# A minibinder against a TraK domain-containing protein

The target was a TraK domain-containing protein from Arsenophonus nasoniae, possibly a single domain of it. Its site combined a helical stretch near the C-terminus with a short piece of strand from early in the chain.

Target sequence: MNKLLFCLSFMLISTSIRAESLTVSPHSVVRLSVSNREPNVIAVMNDRIVEANSAAGKLADKKATDSGALIFTTEETTPFSLYIETEKGFGFTVNAIPVKKSQGINVSVMNAEAKADAVAQAWEK

Starting binder, 82 residues: DEEIDIDDEDLTPEEWGMVFKRLIKRLRKLSKGNKEYRRKMKRLIKEFVLIEDIEDDKEKRRKFKKLVKKFYKLIKEIEKAQ

Structure prediction before any mutation:
């Protein structure tokens, strides 16, 4: 068995320690377990959420923060869809799975297209 | 060179990153000035970033191995056209 070893330095991966993060393709659907007891937070990295829509009555409250994150509550016990669109034109759907937990989620979403562009630029040299 | 090793490799995430860094650098050079090849390369890089998010190590390795083959296929396609 042959192993290809790259002896060129460990790139320290110091950015992986976050509560929750998620890479999402534009126009995709992602499943997220959300609290139906406490507020939940969704933010999009380097962007601002400008639209958050669900069927009527699915969100008991929703707010945008000054930084463009979405804060919402729900009383649902069955899954529902939440469409999110950002200022930069990134859109995706959350299939929200309500769960009884005492702590809401705090998720940072990264646009897969933007991440791929960043990788292409970072590795140009 | 499609005969590249498809055996189970115990590459670390850092080692997979270095493999793809080299493949991406090569593709960027080969695809310079061609919009279609640049678009195909960008799709492969998008696959790479999505695979990095996979939590299951077995599935991640399987998908990385398949992705390496896709990179070599595109490289070969471009080199054949030149």
């Amino acid at each position: 068995m042959n192993k290809l070893l790259f002896c060129l330095s460990f790139m320290l991966i110091s950015t992986s320690i976050r509560a929750e993060s998620l890479t999402v393709s534009p126009h995709s659907v992602v499943r997220l377990s959300v609290s139906n007891r406490e507020p939940n937070v969704i933010a999009v990295m380097n962007d601002r959420i400008v639209e958050a829509n669900s069927a009527a009555g699915k969100l008991a409250d929703k707010k945008a923060t000054d930084s463009g994150a979405l804060i919402f509550t729900t009383e649902e016990t069955t899954p529902f869809s939440l469409y999110i669109e950002t200022e930069k034109g990134f859109g995706f759907t959350v299939n929200a799975i309500p769960v009884k937990k005492s702590q809401g989620i705090n998720v940072s979403v990264m646009n897969a297209e933007a991440k791929a562009d960043a990788v292409a630029q970072a590795w140009e040299k | 060179d499609e005969e590249i090793d498809i055996d189970d490799e115990d590459l670390t995430p850092e080692e997979w990153g270095m493999v793809f860094k080299r493949l991406i650098k090569r593709l960027r050079k080969l695809s310079k000035g061609n919009k279609e090849y640049r678009r195909k390369m960008k799709r492969l890089i998008k696959e790479f970033v999505l695979i990095e998010d996979i939590e299951d190590d077995k599935e991640k390795r399987r998908k990385f191995k398949k992705l390496v083959k896709k990179f070599y296929k595109l490289i070969k396609e471009i080199e054949k056209a030149q």

The binder's first helix lay against the target's Trp123 and Glu124, while its second ran along the target helix from Ala112 to Val119 and reached Thr23 on the strand. All structures and binding outcomes here came from a structure prediction model, not from experiment. Each variant was built on and compared with the parent sequence, meaning the best design up to that point.

## Around the target's Trp123 and Glu124

The first mutation, M41K, replaced a second-helix methionine that had no stable contact with the target. The variant outperformed the starting design in silico by a wide margin and became the parent sequence. Lys41 formed a salt bridge with the target's Glu124, and the binder's Ile24 now packed against that glutamate too. Supplying a complementary charge probably helped anchor this end of the interface.

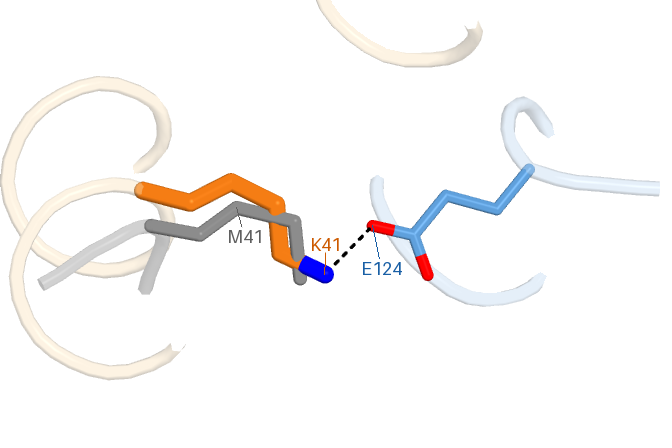
M41K beside the target's Glu124, with the old side chain in gray, the new one in orange and target residues in blue. Only one of the repeated predictions is pictured each time, with dashes for its possible hydrogen bonds; the text counts only contacts that most of the models share.

F20L changed a first-helix phenylalanine that only grazed the target's Trp123. This variant was predicted to bind much worse, and the model could not place it with confidence. So light a contact did not explain so large a loss.

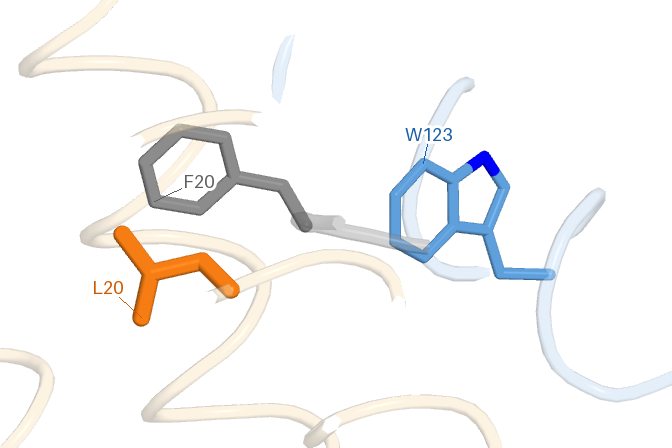
F20L and the target's Trp123.

F20L+R26I+I45V paired that leucine with mutations at Arg26, which made no lasting contact, and Ile45, which rested on the target's Ala116, Val119 and Ala120. It underperformed badly in silico, again without a reliable pose. Since F20L had done as much alone, little could be learned about the other two mutations.

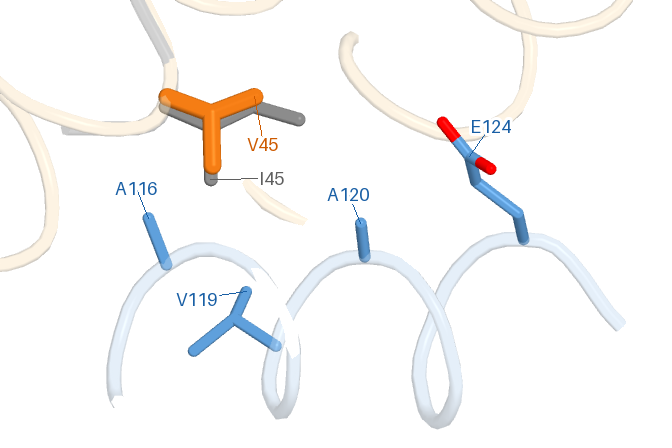
I45V, overlaid on the parent's pose, with the target's Ala116, Val119, Ala120 and Glu124.

N34D altered a binder loop residue that did not engage the target. Predicted binding was essentially unchanged. The aspartate stayed clear as well, so its charge had no partner across the interface.

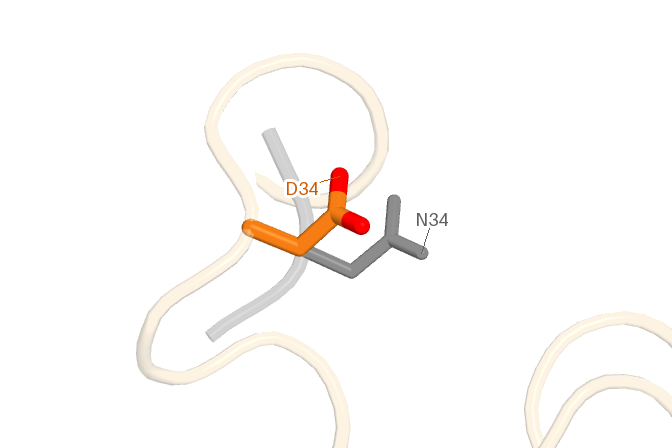
N34D, with no target residue near enough to draw.

In the first helix, R28H replaced an arginine that packed against the target's Glu124. The variant was predicted to bind better and was carried forward. His28 kept the packing and added a hydrogen bond to the glutamate. A shorter, less flexible side chain may have presented its donor more precisely than arginine could.

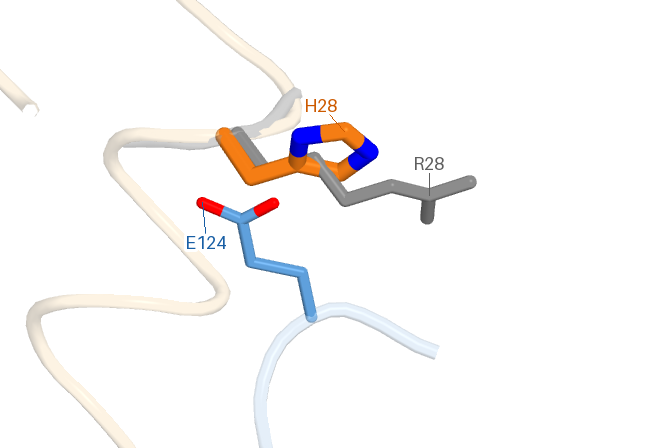
R28H and the target's Glu124, with the old binder overlaid on the new pose.

## The binder's second helix and its surroundings

K42E+V49I+D53E changed three contacting residues. Lys42 had formed a salt bridge with the target's Asp117, Val49 had packed against Ala112, Lys115 and Ala116, and Asp53 had touched Leu22 and Thr23, hydrogen-bonding to the latter's backbone. The variant fell far short of the parent sequence in silico and had no dependable pose. Charge reversal opposite Asp117 was a plausible cause, as was crowding at position 49, but neither was isolated.

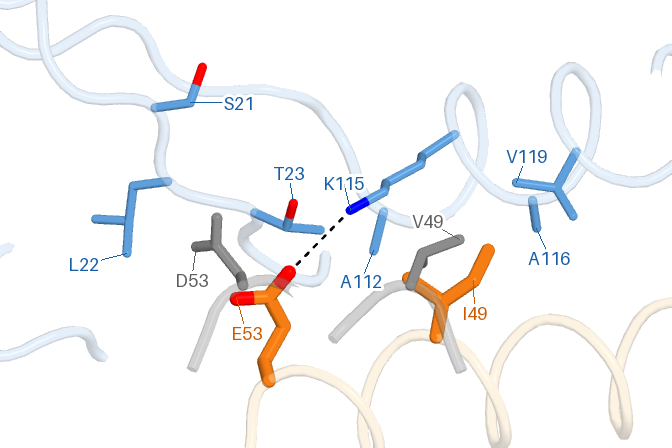
V49I and D53E near the target's Leu22, Thr23, Ala112, Lys115 and Ala116.

I4H fell in a loop near the binder's N-terminus, where isoleucine had no steady hold on the target. The variant performed about as well as the parent sequence in silico. Histidine found no partner either.

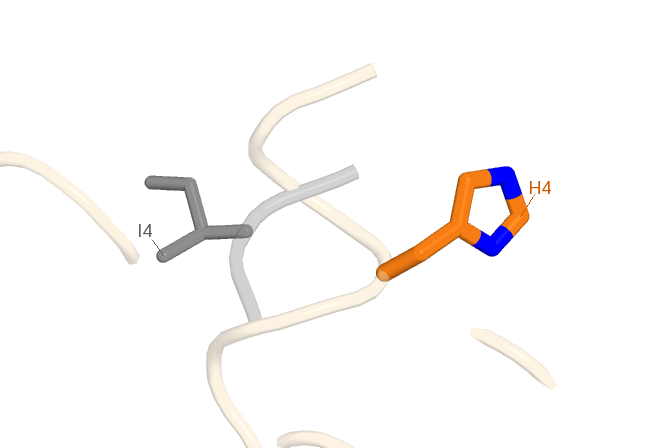
I4H, with no target residue within drawing distance.

I24V+I45V+K46V introduced valines on both helices. Ile24 had packed against the target's Trp123 and Glu124, Ile45 against Ala116, Val119 and Ala120, and Lys46 against Ala112 and Glu113, forming a salt bridge with the latter. This combination outperformed the parent sequence in silico and replaced it. Val24 kept the same partners, Val45 retained Ala116 and Val119, and Val46 lay on Glu113 and Ala116. Elsewhere, the binder's Phe20 settled onto Trp123, Lys42 packed against Glu113, and Asp53 gained a hydrogen bond to Thr23. Smaller side chains may have let the helices seat more snugly on this alanine-rich surface, despite the lost salt bridge, though no single mutation could take the credit.

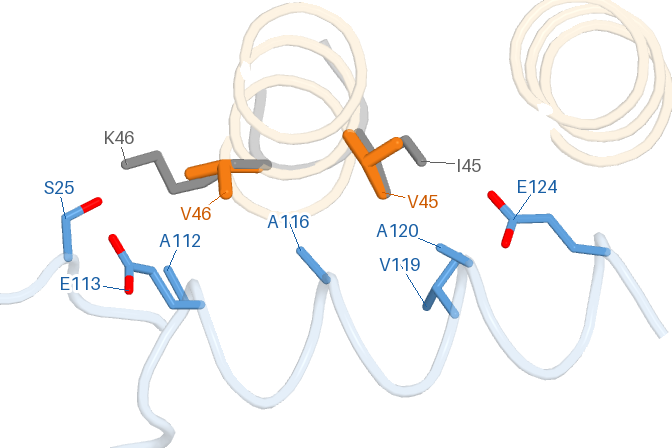
K46V and I45V facing the target's Ala112, Glu113, Ala116, Val119 and Ala120.

L50A shortened a leucine that touched both Thr23 on the target's strand and Ala112 on its helix. The variant was predicted to bind far worse. Ala50 held neither contact, and a new salt bridge from the binder's Asp53 to the target's Lys115 did not compensate. Leucine probably filled the space between strand and helix, which a methyl group could not span.

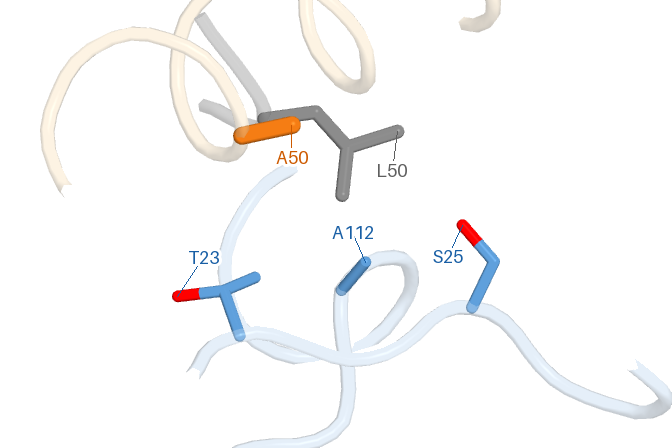
L50A with the target's Thr23, Ser25 and Ala112.

F20G+V24K+V49I altered Phe20, which lay on the target's Trp123, Val24, which touched Trp123 and Glu124, and Val49, which sat against Ala112, Lys115 and Ala116. In silico, it underperformed heavily, leaving no trustworthy pose. Glycine could have weakened the first helix, lysine put a charge at a packing position, and isoleucine added bulk, but their effects could not be separated.

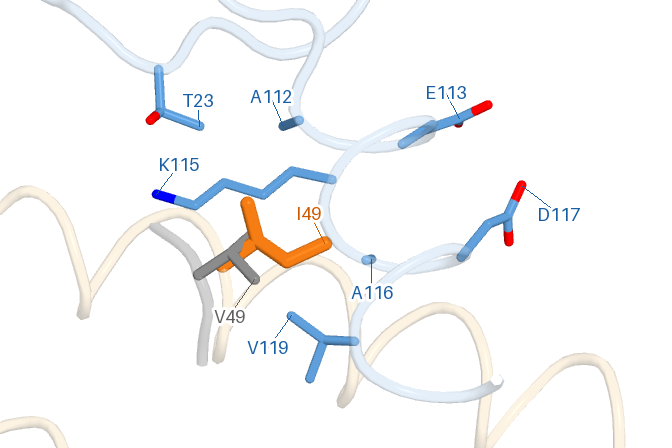
V49I, overlaid on the parent's pose, near the target's Ala112, Lys115, Ala116 and Val119.

## The face opposite the target's Ala116 and Val119

V45Y put an aromatic ring in place of the valine that packed against the target's Ala116 and Val119. The variant was predicted to bind worse. Tyr45 reached Ala120, Trp123 and Glu124, hydrogen-bonding to the last, and the binder's Asp53 paired with Lys115. However, the pose shifted, so that the binder's Lys21 lost Trp123, Val24 lost Glu124 and Val46 lost Ala116. The ring was apparently too large to fit without displacing its neighbors.

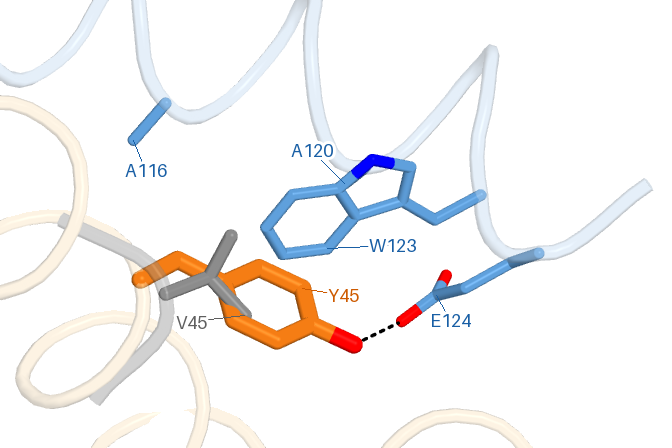
V45Y with the target's Ala116, Ala120, Trp123 and Glu124, the old binder overlaid on the new pose.

V45D exchanged the same valine, with its contacts to Ala116 and Val119, for an acid. Predicted binding stayed about level. Asp45 gave up that packing and sat near the like charge of the target's Glu124, while the binder's Val24 picked up Ala120. The contacts did not readily explain this tolerance, but together with the tyrosine result it suggested that size mattered more here than hydrophobicity.

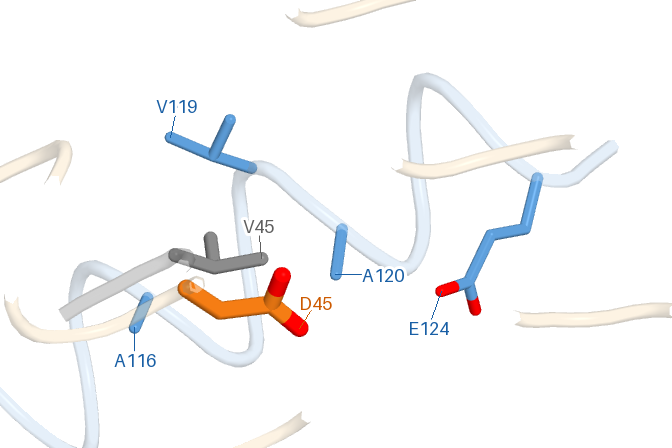
V45D among the target's Ala116, Val119, Ala120 and Glu124.

One helical turn along, V49Q replaced the valine nestled against the target's Ala112, Lys115 and Ala116. This variant underperformed sharply in silico and could not be positioned confidently. A longer, polar side chain probably suited this close, largely nonpolar patch poorly. Both variants carrying Ile49 had also fared badly, consistent with a tight fit, although each had other mutations.

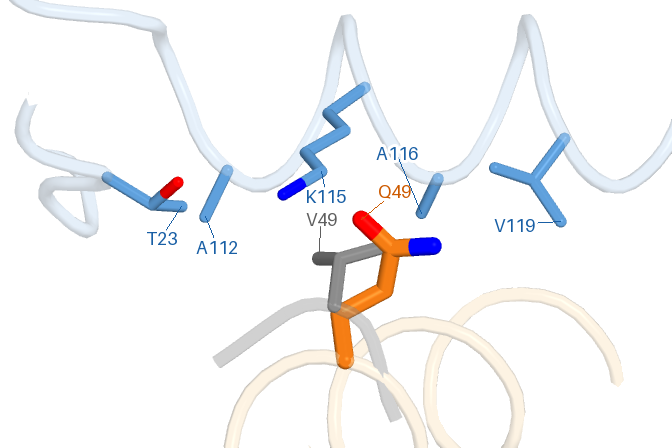
V49Q with the target's Thr23, Ala112, Lys115, Ala116 and Val119.

## By the target's Thr23 and Lys115

D53E lengthened the aspartate that packed against the target's Thr23 and hydrogen-bonded to it, including through the threonine's backbone. The variant was predicted to bind about as well as the parent sequence, which was retained. Glu53 kept the packing and a hydrogen bond, and traded the backbone bond for a salt bridge with Lys115, apparently an even exchange. This made D53E a less likely culprit in K42E+V49I+D53E, although the parent sequence had since changed.

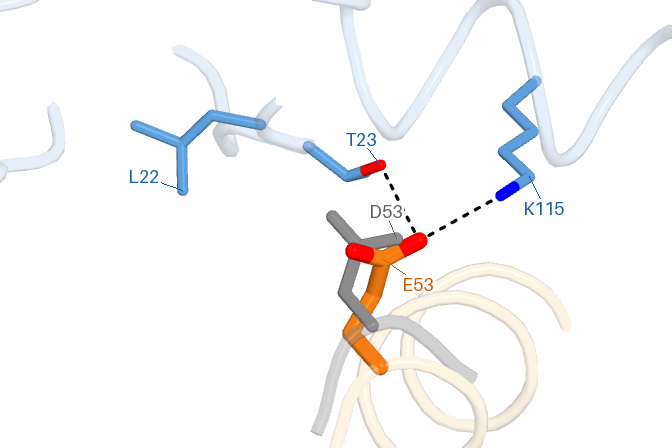
D53E with the target's Leu22, Thr23 and Lys115.

Next door, E52L replaced a glutamate that merely brushed the target's Lys115. It made no appreciable difference in silico. Leu52 formed no stable contact, suggesting that this position contributed little.

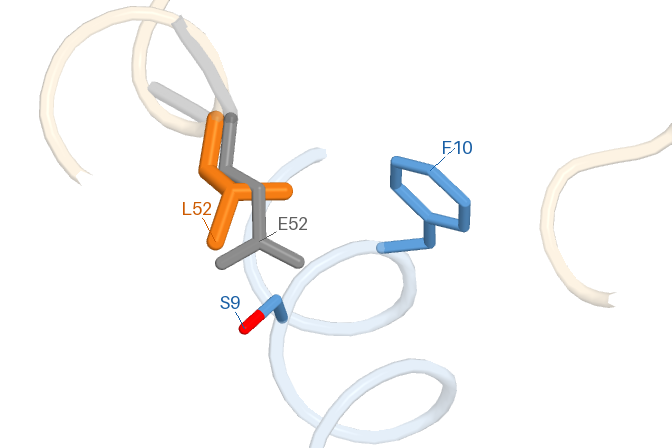
E52L with the target's Ser9 and Phe10, the old binder overlaid on the new pose.

## The binder's residues against Trp123

F20I replaced the phenylalanine that by now packed against the target's Trp123. The variant roughly matched the parent sequence in silico. Ile20 kept that contact, and the binder's Phe48 gained one with Val119. An aromatic ring therefore seemed dispensable here. The contrast with F20L might have reflected side-chain shape or the intervening mutations, and the contacts did not settle which.

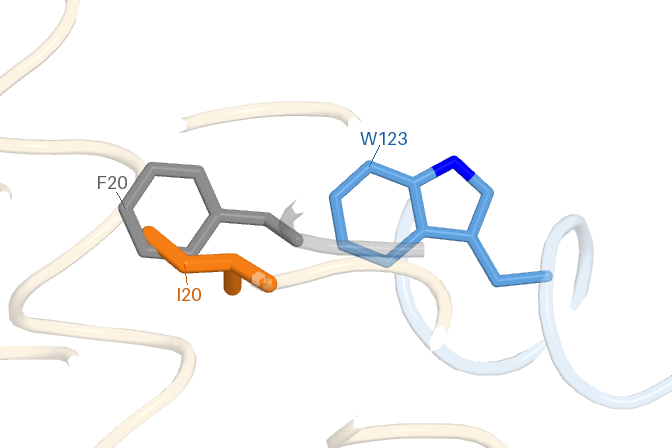
F20I against the target's Trp123.

F48L changed a second-helix phenylalanine that also lay on the target's Trp123. The variant was predicted to bind neither better nor worse. Leu48 still packed against the tryptophan, so an aliphatic surface seemed sufficient.

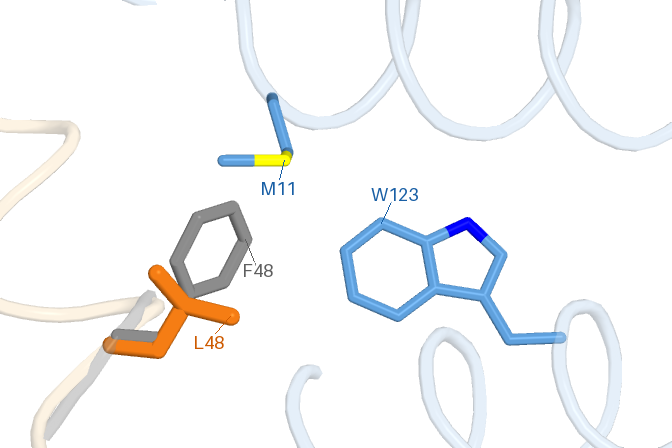
F48L with the target's Met11 and Trp123, the old binder overlaid on the new pose.

## What the target wants from a binder

The best design carried I24V+R28H+M41K+I45V+K46V. It was predicted to bind far better than the starting design, with a confidently modelled interface.

Final sequence: DEEIDIDDEDLTPEEWGMVFKRLVKRLHKLSKGNKEYRRKKKRLVVEFVLIEDIEDDKEKRRKFKKLVKKFYKLIKEIEKAQ

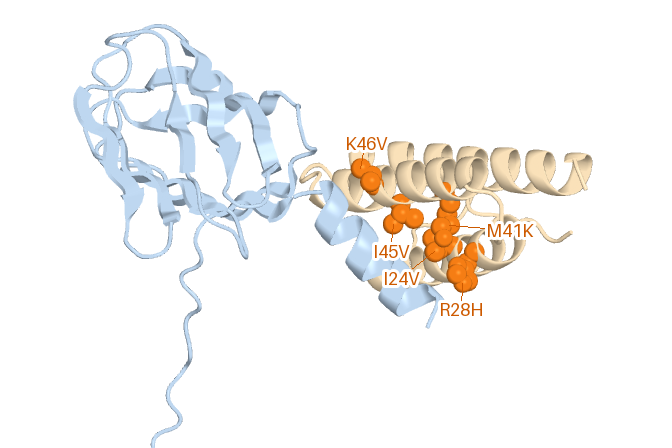
The final complex, with the target in pale blue, the binder in pale orange and side chains that differ from the start as orange spheres.

The predictions favored polar partners for the target's Glu124, namely lysine at binder position 41 and histidine at 28. Around the target's Trp123, they favored packing by the binder's Phe20, Lys21, Val24 and Phe48, with isoleucine acceptable at 20 and leucine at 48.

Along the target's alanine-rich helix, compact side chains did best, with valines at binder positions 45, 46 and 49. Beside them, the binder's Leu50 bridged the target's Ala112 and Thr23, and either acid at 53 hydrogen-bonded to Thr23. The binder's Lys42 paired with the target's Asp117, though it was never tested alone.

The predictions argued against a bulky ring at 45, glutamine at 49, truncation at 50 and, in the background tested, leucine at 20. The mutations tried at binder positions 4, 34 and 52 offered no predicted gain.